Interviewer: A tryptophan on a helix stands out at this site on the target, a DUF309 domain-containing protein from a Poribacteria bacterium.

The target sequence is: MVVSGVDNKNGAITQPVPFDPEIRRYFPNRDFPSYRYVPRLTPHPVKDPDGHSYRTTSEDIVSSVYNASDWSENADYLYGVDLFNFAYWWEAHEAWEGDWASATGTQKLFLQGMIQISASLIKWNVKQFRGMRSLSTSGREKLQKVSIESESFMGIDISQFTKRLDSFFSLPHEDNVTISDVLDISAEPLIFLL

The starting binder, a nanobody, is: QLQLVESGGGLVQAGGSLRLSCTASGSTVLMGWFRQGPGKEREFVAVILIINGLTYYVDSVKGRFTISRDNAKNTLYLQMNSLKSEDTAVYYCAAYQRRRGESYLYWGKGTRVTVSS

Predicted starting complex, target first:
Amino acid sequence: MVVSGVDNKNGAITQPVPFDPEIRRYFPNRDFPSYRYVPRLTPHPVKDPDGHSYRTTSEDIVSSVYNASDWSENADYLYGVDLFNFAYWWEAHEAWEGDWASATGTQKLFLQGMIQISASLIKWNVKQFRGMRSLSTSGREKLQKVSIESESFMGIDISQFTKRLDSFFSLPHEDNVTISDVLDISAEPLIFLL
Amino acid sequence: QLQLVESGGGLVQAGGSLRLSCTASGSTVLMGWFRQGPGKEREFVAVILIINGLTYYVDSVKGRFTISRDNAKNTLYLQMNSLKSEDTAVYYCAAYQRRRGESYLYWGKGTRVTVSS
Repeated sequence: MVVSGVDNKNGAITQPVPFDPEIRRYFPNRDFPSYRYVPRLTPHPVKDPDGHSYRTTSEDIVSSVYNASDWSENADYLYGVDLFNFAYWWEAHEAWEGDWASATGTQKLFLQGMIQISASLIKWNVKQFRGMRSLSTSGREKLQKVSIESESFMGIDISQFTKRLDSFFSLPHEDNVTISDVLDISAEPLIFLL
Repeated sequence: QLQLVESGGGLVQAGGSLRLSCTASGSTVLMGWFRQGPGKEREFVAVILIINGLTYYVDSVKGRFTISRDNAKNTLYLQMNSLKSEDTAVYYCAAYQRRRGESYLYWGKGTRVTVSS
């Protein structure tokens, strides 16, 4: 079956090209969607009849409440990490949203931050840099607050992850870059779980 | 292990145009063009991020050169217009590839461009 959501005109933007295609998956039992959502360039995953999740929405899923300490048993969290690392940024955002909605305290702050970072990469991908900077700033601020109380949270070394995010989002994505700025691969926005 | 094969170099008159190609044997994070003129160090020309197609150019070629990529053919292009004698160089394709958390920079063999007056 041909994936009708792929737009050849914008193939570089719609293709999910991960920063590291050999990065470890943390929940490999669950296949990736047939495409990643890019607003206005692919079918909406849920609302469009051609969407990869049409009629398989969260309405069919019974939510489980996971404590932050149980992150390694939380399939939606781990799948969201895999989606994020493989450049399915809208889908990562969606994978975490259920947990975020039922979370409280530091866990809610952490998940909000992660969701905002993923949304900022959607903006980066379509070159909407004002929106990217707004979302990434807000998300990074939330993660920094989490790091004050805990060096690691839900399997992430927060200080290390936020340093990577700070480096990536400080790159001049519009103009006036040097080659060393673009080739700083240690700045890639990737999640590594303990 | 990543193979980069350039083509499209040649002799061209000043003001003319030339299109360079580079085919990569595998996936990359970033691809670009560098050049080395007679008696000079290798210098950056243009780069494209594969993920979202962002491009960057050295000032001396802005408005004259266009970097692009055909994802289906895994091929990088450099369209060079309004060529000048100072563009005479060996042009090298370069690419970064990520492997198991490590990054590797690969170079092609180069393709010679000569711009005559």

How should I read the results?

Designer: Every structure and binding outcome here is computed, not measured. Numbering is sequential along each chain and follows no antibody scheme. Each step makes substitutions in the parent, meaning the best binder so far.

Interviewer: Can you help me understand how N52V, Y96W and R99I affect recognition of the target?

Designer: Predicted recognition suffers. These make the binder's second and third binding loops, CDR2 and CDR3, more hydrophobic. Neither parent nor variant has a reliable placement on the target, so contacts cannot explain the decline.

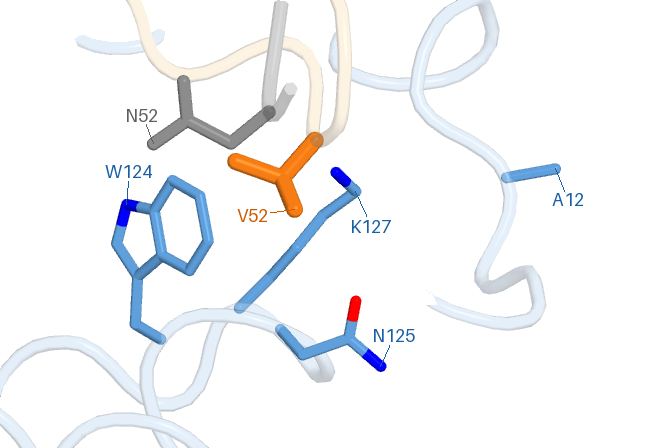
N52V is shown with target W124, N125 and K127, with the old side chain gray, the new one orange and target residues blue. Throughout, dashed lines are the polar contacts of just the one model drawn; a bond that most other predictions lack is treated as absent in the text.

Interviewer: Do R98K, R100Y and S103E give better affinity than the parent has?

Designer: No, poorer predicted affinity. CDR3 becomes less positive, but with neither design convincingly docked, I cannot say whether charge is responsible.

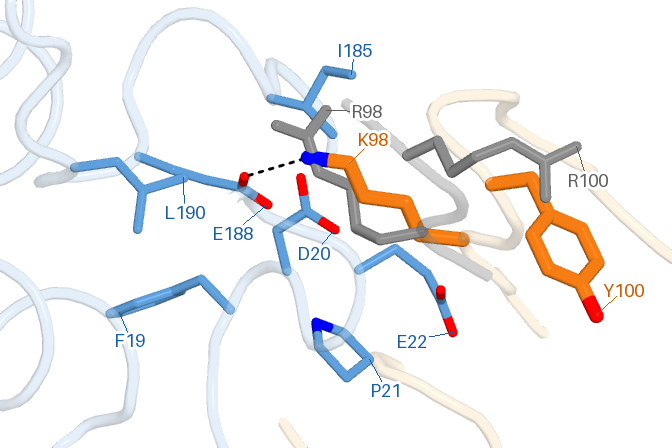
R98K and R100Y are shown with target F19, D20, E22 and E188.

Interviewer: Suppose L30G, N52L and R100K are introduced. What happens to binding?

Designer: It is expected to weaken. CDR1 loses a side chain, CDR2 gains a greasy one and CDR3 keeps its charge. The placement is still too uncertain to explain this, and the starting design remains the parent.

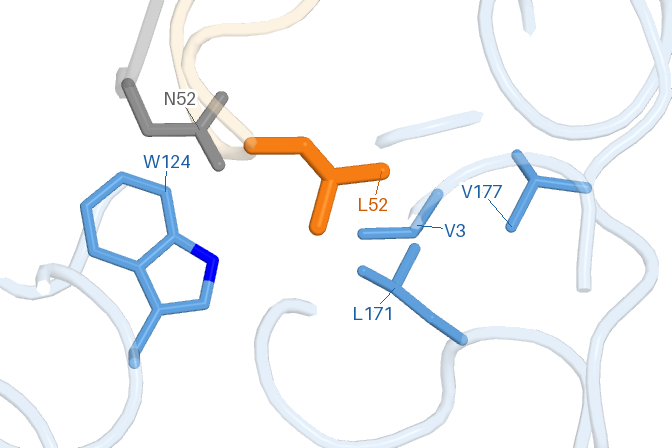
N52L is shown with target W124 and L171, with the old binder laid onto the new pose.

Interviewer: After L54I, Y96L and R98N, how well does it bind?

Designer: Far better than before, by prediction, and a well-defined complex emerges. Binder I54 rests against target W124, K127 and F129, while binder L96 only grazes target E188. Binder N98 lies against target F19 and D20, hydrogen bonding to the F19 backbone and to target E188. Its short amide can both donate and accept hydrogen bonds, which plausibly suits these loops. The three substitutions share the credit, and all carry forward.

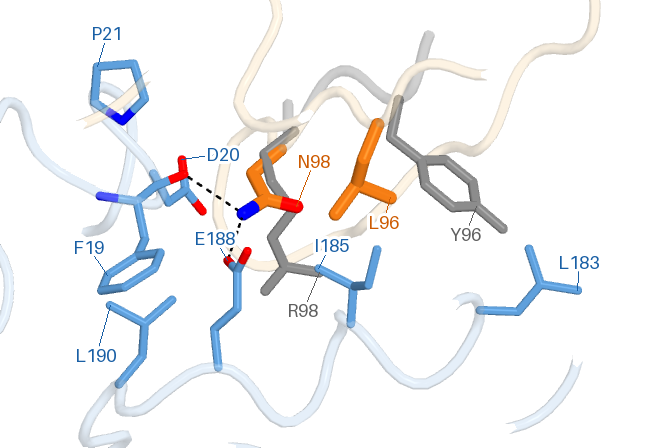
R98N and Y96L are shown with target F19, D20 and E188.

Interviewer: In what direction, if any, do L49V, Y56N and L105I move binding?

Designer: Sharply downward, in the model. In the parent, binder L49, Y56 and L105 lean on target W124, P172 and L183 respectively. The variant has no dependable placement, perhaps because shorter or differently branched side chains cannot maintain that nonpolar packing.

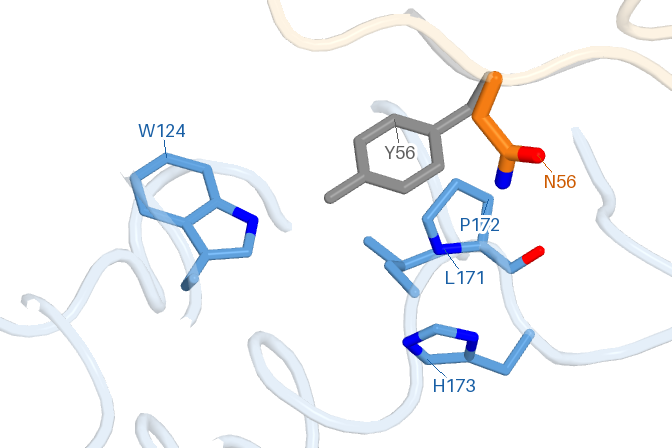
Y56N is shown with target W124 and P172, with the variant laid onto the parent's pose.

Interviewer: What do I50L, R99K and G101Y do to recognition?

Designer: Predicted recognition suffers greatly. In the parent, binder I50 brushes target V17, binder R99 meets target E22, and the binder's G101 backbone hydrogen bonds to target D20. The variant's position is unclear. Glycine may allow a loop shape that tyrosine resists, though that substitution is not isolated.

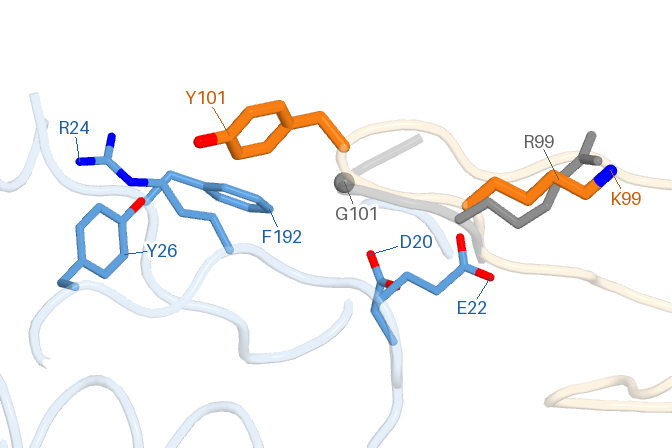
G101Y and R99K are shown with target D20 and E22, with the variant laid onto the parent's pose.

Interviewer: Do I54F, Y56F and N98H improve on the parent's affinity?

Designer: No, computed affinity is poorer, and the binder shifts. Its F54 adds contact with target N125, and its F56 meets target H173 and V177 instead of P172. Binder H98 still touches target D20 and E188 but lacks asparagine's hydrogen bonds, and binder G101 loses its bond to D20. The new packing apparently cannot repay those losses.

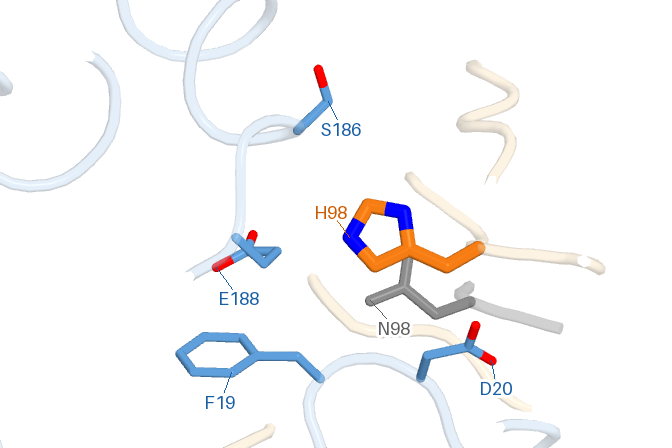
N98H is shown with target F19, D20 and E188.

Interviewer: Suppose I50T, G53D and L105Q go in. What happens?

Designer: Binding is predicted to improve. Binder Q105 keeps leucine's contact with target L183 and adds a hydrogen bond to its backbone, which a leucine side chain cannot make. The binder shifts, bringing its framework residue F34 against L183 too. Binder T50 still just brushes target V17, and binder position 53 has no lasting contact before or after. The gains around L183 are a plausible cause, and all three substitutions enter the parent.

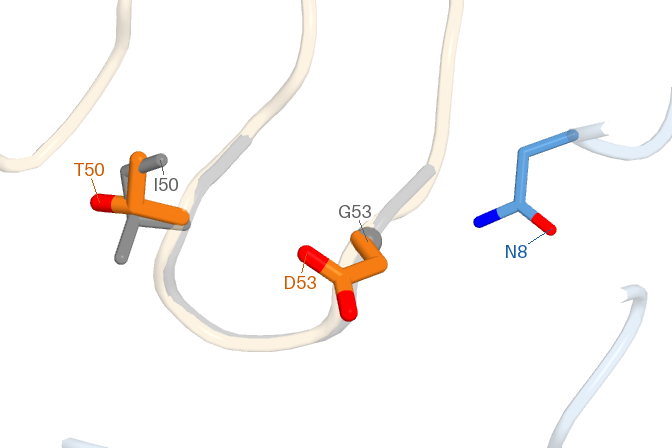
G53D and I50T are shown with target N8.

Interviewer: How well does it bind after V29M, L49I and I54Y?

Designer: Far less well, the prediction says. In the parent, binder V29 sits against target F19, while binder L49 and I54 both touch target W124. The variant cannot be placed reliably. Added bulk or altered branching may fit poorly against those rings.

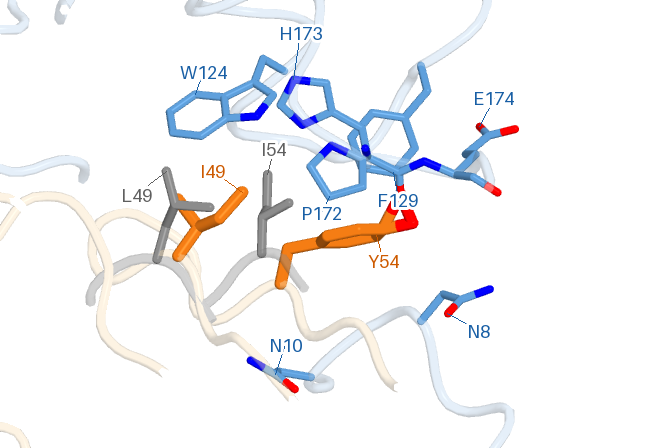
I54Y and L49I are shown with target W124, F129 and P172.

Interviewer: Which way, if any, do I51F, A95V and R99I move binding?

Designer: Steeply downward, as modelled, leaving no trustworthy complex. In the parent, binder I51 pairs backbone to backbone with target V17 and nestles against target V17, F19 and W124. Binder A95 has no steady partner, and binder R99 only skims target D20 and E22. Crowding by phenylalanine is therefore my main suspect.

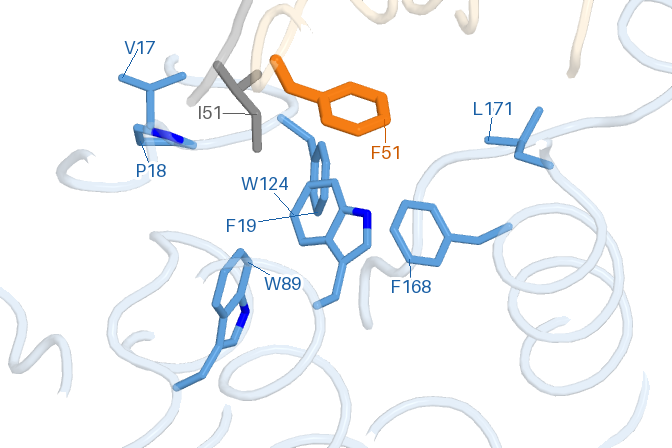
I51F is shown with target V17, F19, W89 and W124.

Interviewer: Help me understand the effect of I51L, Y56T and R99K on recognition.

Designer: Computed recognition suffers badly, and the docking becomes uncertain. Leucine keeps the size of binder I51 but changes its shape. Threonine is probably too short to replace binder Y56, which in this parent hydrogen bonds to target W124 and rests on target P172. Binder R99 has only light contacts to lose.

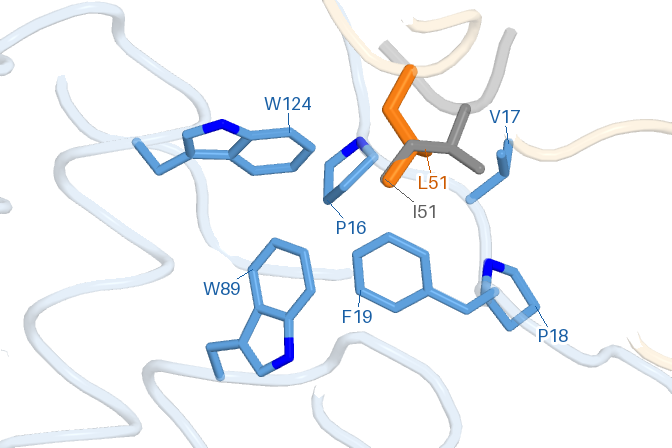
I51L is shown with target V17, F19 and W124.

Interviewer: Is affinity better than the parent's with I54W, Y56V and N98E?

Designer: No, predicted affinity is much poorer, with no clear placement. Tryptophan adds bulk where binder I54 meets target W124, N125 and K127, and valine removes the hydroxyl of binder Y56. Glutamate puts negative charge where binder N98 meets the acidic target D20 and E188. Any of these could hurt.

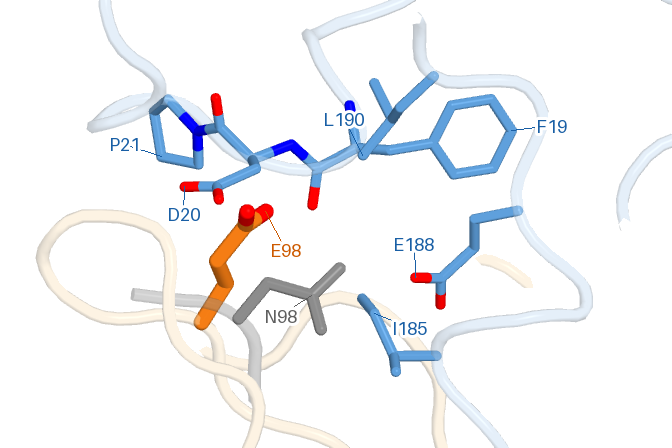
N98E is shown with target F19, D20 and E188, with the variant laid onto the parent's pose.

Interviewer: Suppose the binder takes L96Y, N98R and Q105L, all returns to starting residues. What follows?

Designer: Binding is expected to weaken greatly. Binder R98 does form salt bridges with target D20 and E188, and binder Y96 hydrogen bonds to the backbone of target I185. But the bonds to the target's F19 and L183 backbones disappear, as does the one from the binder's R100 backbone to target D20. Matching charges seems a poor trade for that network.

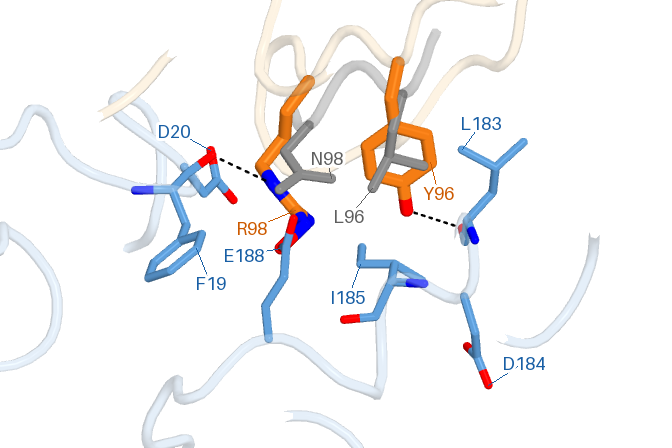
N98R and L96Y are shown with target D20, I185 and E188.

Interviewer: After I51S, T55I and N98Y, how does it bind?

Designer: Much less well, by prediction, and its position is unresolved. Serine removes most of the hydrophobic surface of binder I51, and tyrosine replaces the compact amide of binder N98. Both seem likelier causes than the change at binder T55, which only grazes target D7.

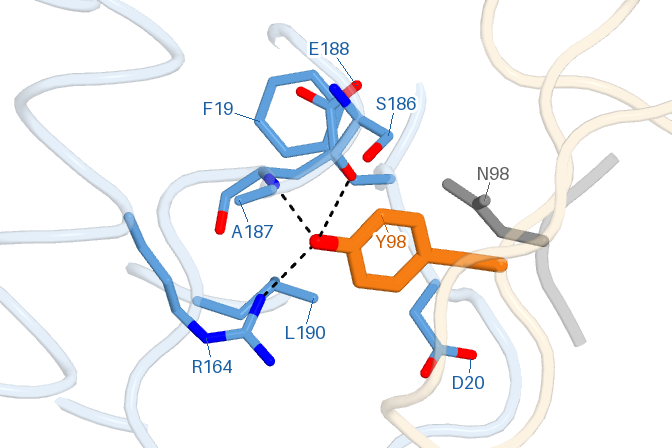
N98Y is shown with target F19, D20 and E188.

Interviewer: In what direction do I54L, N98R and Q105L take binding?

Designer: Far downward, in the model. Binder R98 forms a salt bridge with target E188 and bonds to the target's S186 backbone, but the bonds to the target's F19 and L183 backbones vanish again. Binder L54 trades target N125 for F129. The binder also shifts: its F34 leaves target L183, its N52 leaves target P16, and its Y56 loses the bond to target W124. The disturbance appears to spread across the interface.

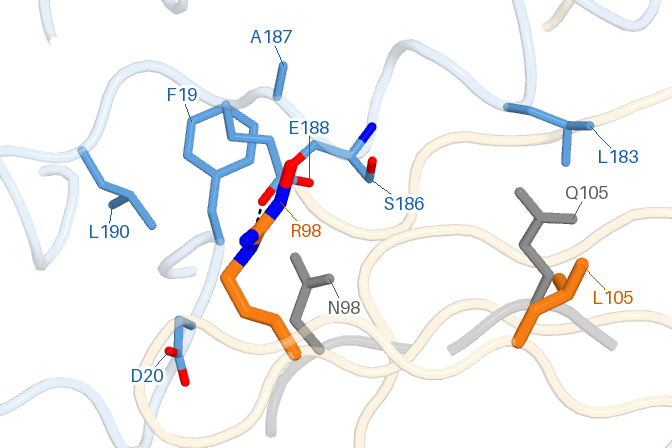
N98R and Q105L are shown with target L183, S186 and E188.

Interviewer: How do L30V, Y56N and L96Y affect recognition?

Designer: Predicted recognition suffers heavily, with no credible docking. In the parent, binder L30 and L96 make only glancing contacts around target L183. Losing the ring and hydroxyl of binder Y56, against target P172 and W124, may matter more.

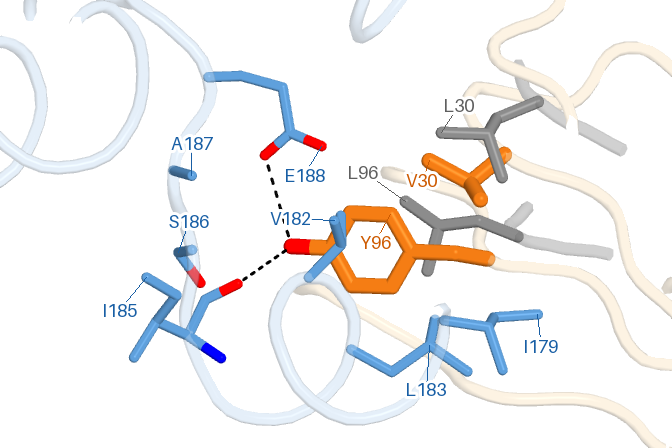
L96Y and L30V are shown with target V182, L183 and E188.

Interviewer: Do V29S, D53N and E102Q give better affinity than the parent has?

Designer: Yes, better predicted affinity. Binder S29, in CDR1, keeps valine's contact with target F19 and adds a hydrogen bond to target E188. Binder N53 now brushes target N10 and T14, while binder Q102 skims target D20 as the glutamate does in the parent. The new hydroxyl and the removal of negative charge near an acidic patch may both help. All three carry forward.

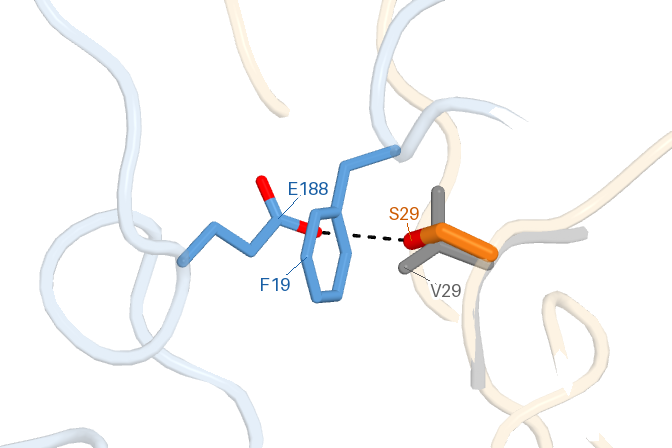
V29S is shown with target F19 and E188.

Interviewer: Suppose L30I, I54L and N98T are introduced. What happens to binding?

Designer: It is predicted to weaken severely. Binder T98 keeps a hydrogen bond to target E188 but loses the one to the target's F19 backbone, perhaps for lack of reach. Binder L54 trades target N125 for K127, and contacts at binder position 30 stay faint. The binder shifts, and its Y56 comes off target L171.

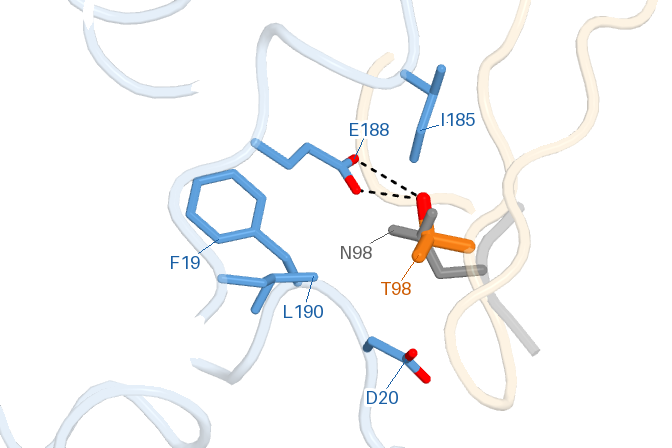
N98T is shown with target F19, D20 and E188.

Interviewer: Which design comes out best overall?

Designer: The one carrying V29S, I50T, G53N, L54I, Y96L, R98N, E102Q and L105Q relative to the start. It is predicted to bind far better than the starting design, with a confidently modelled interface.

Its sequence is: QLQLVESGGGLVQAGGSLRLSCTASGSTSLMGWFRQGPGKEREFVAVILTINNITYYVDSVKGRFTISRDNAKNTLYLQMNSLKSEDTAVYYCAALQNRRGQSYQYWGKGTRVTVSS

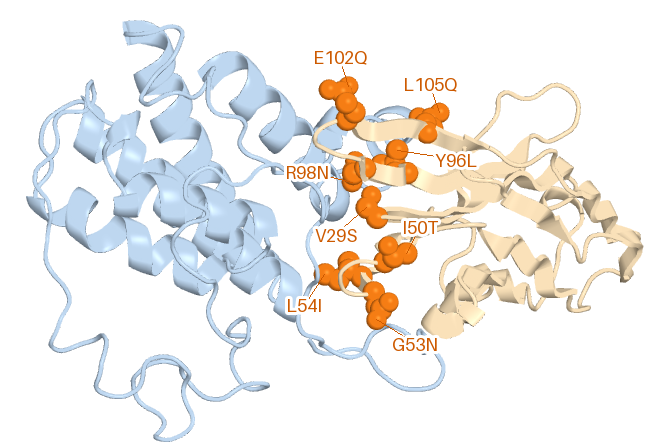
The whole final complex shows the target in pale blue and the binder in pale orange, with side chains that differ from the start as orange spheres.

Interviewer: What does this target want from a binder?

Designer: The predictions favor closely fitted hydrophobic side chains around target W124: binder L49, I51 and I54, with I51 also reaching target V17 and F19. Binder N52 touches that tryptophan and hydrogen bonds to target N125, while binder Y56 bonds to W124 and covers target L171 and P172. From the binder's framework, F34 and F44 meet target L183 and I179. Binder K62 pairs with target D175, although binder D59 puts a like charge nearby.

Around target F19, D20 and E188, they favor small, neutral hydrogen bonders, binder N98 and S29, supported by backbone bonds from binder R100 and G101 to target D20.

They disfavor designs that put aromatics or even leucine at binder positions 51 and 54, replace binder Y56 or G101, or swap binder N98 for a charged, aromatic or shorter side chain. Because substitutions come in groups, each preference is an inference. Overall, the predictions favor exact shape and backbone hydrogen bonds over extra bulk or added salt bridges.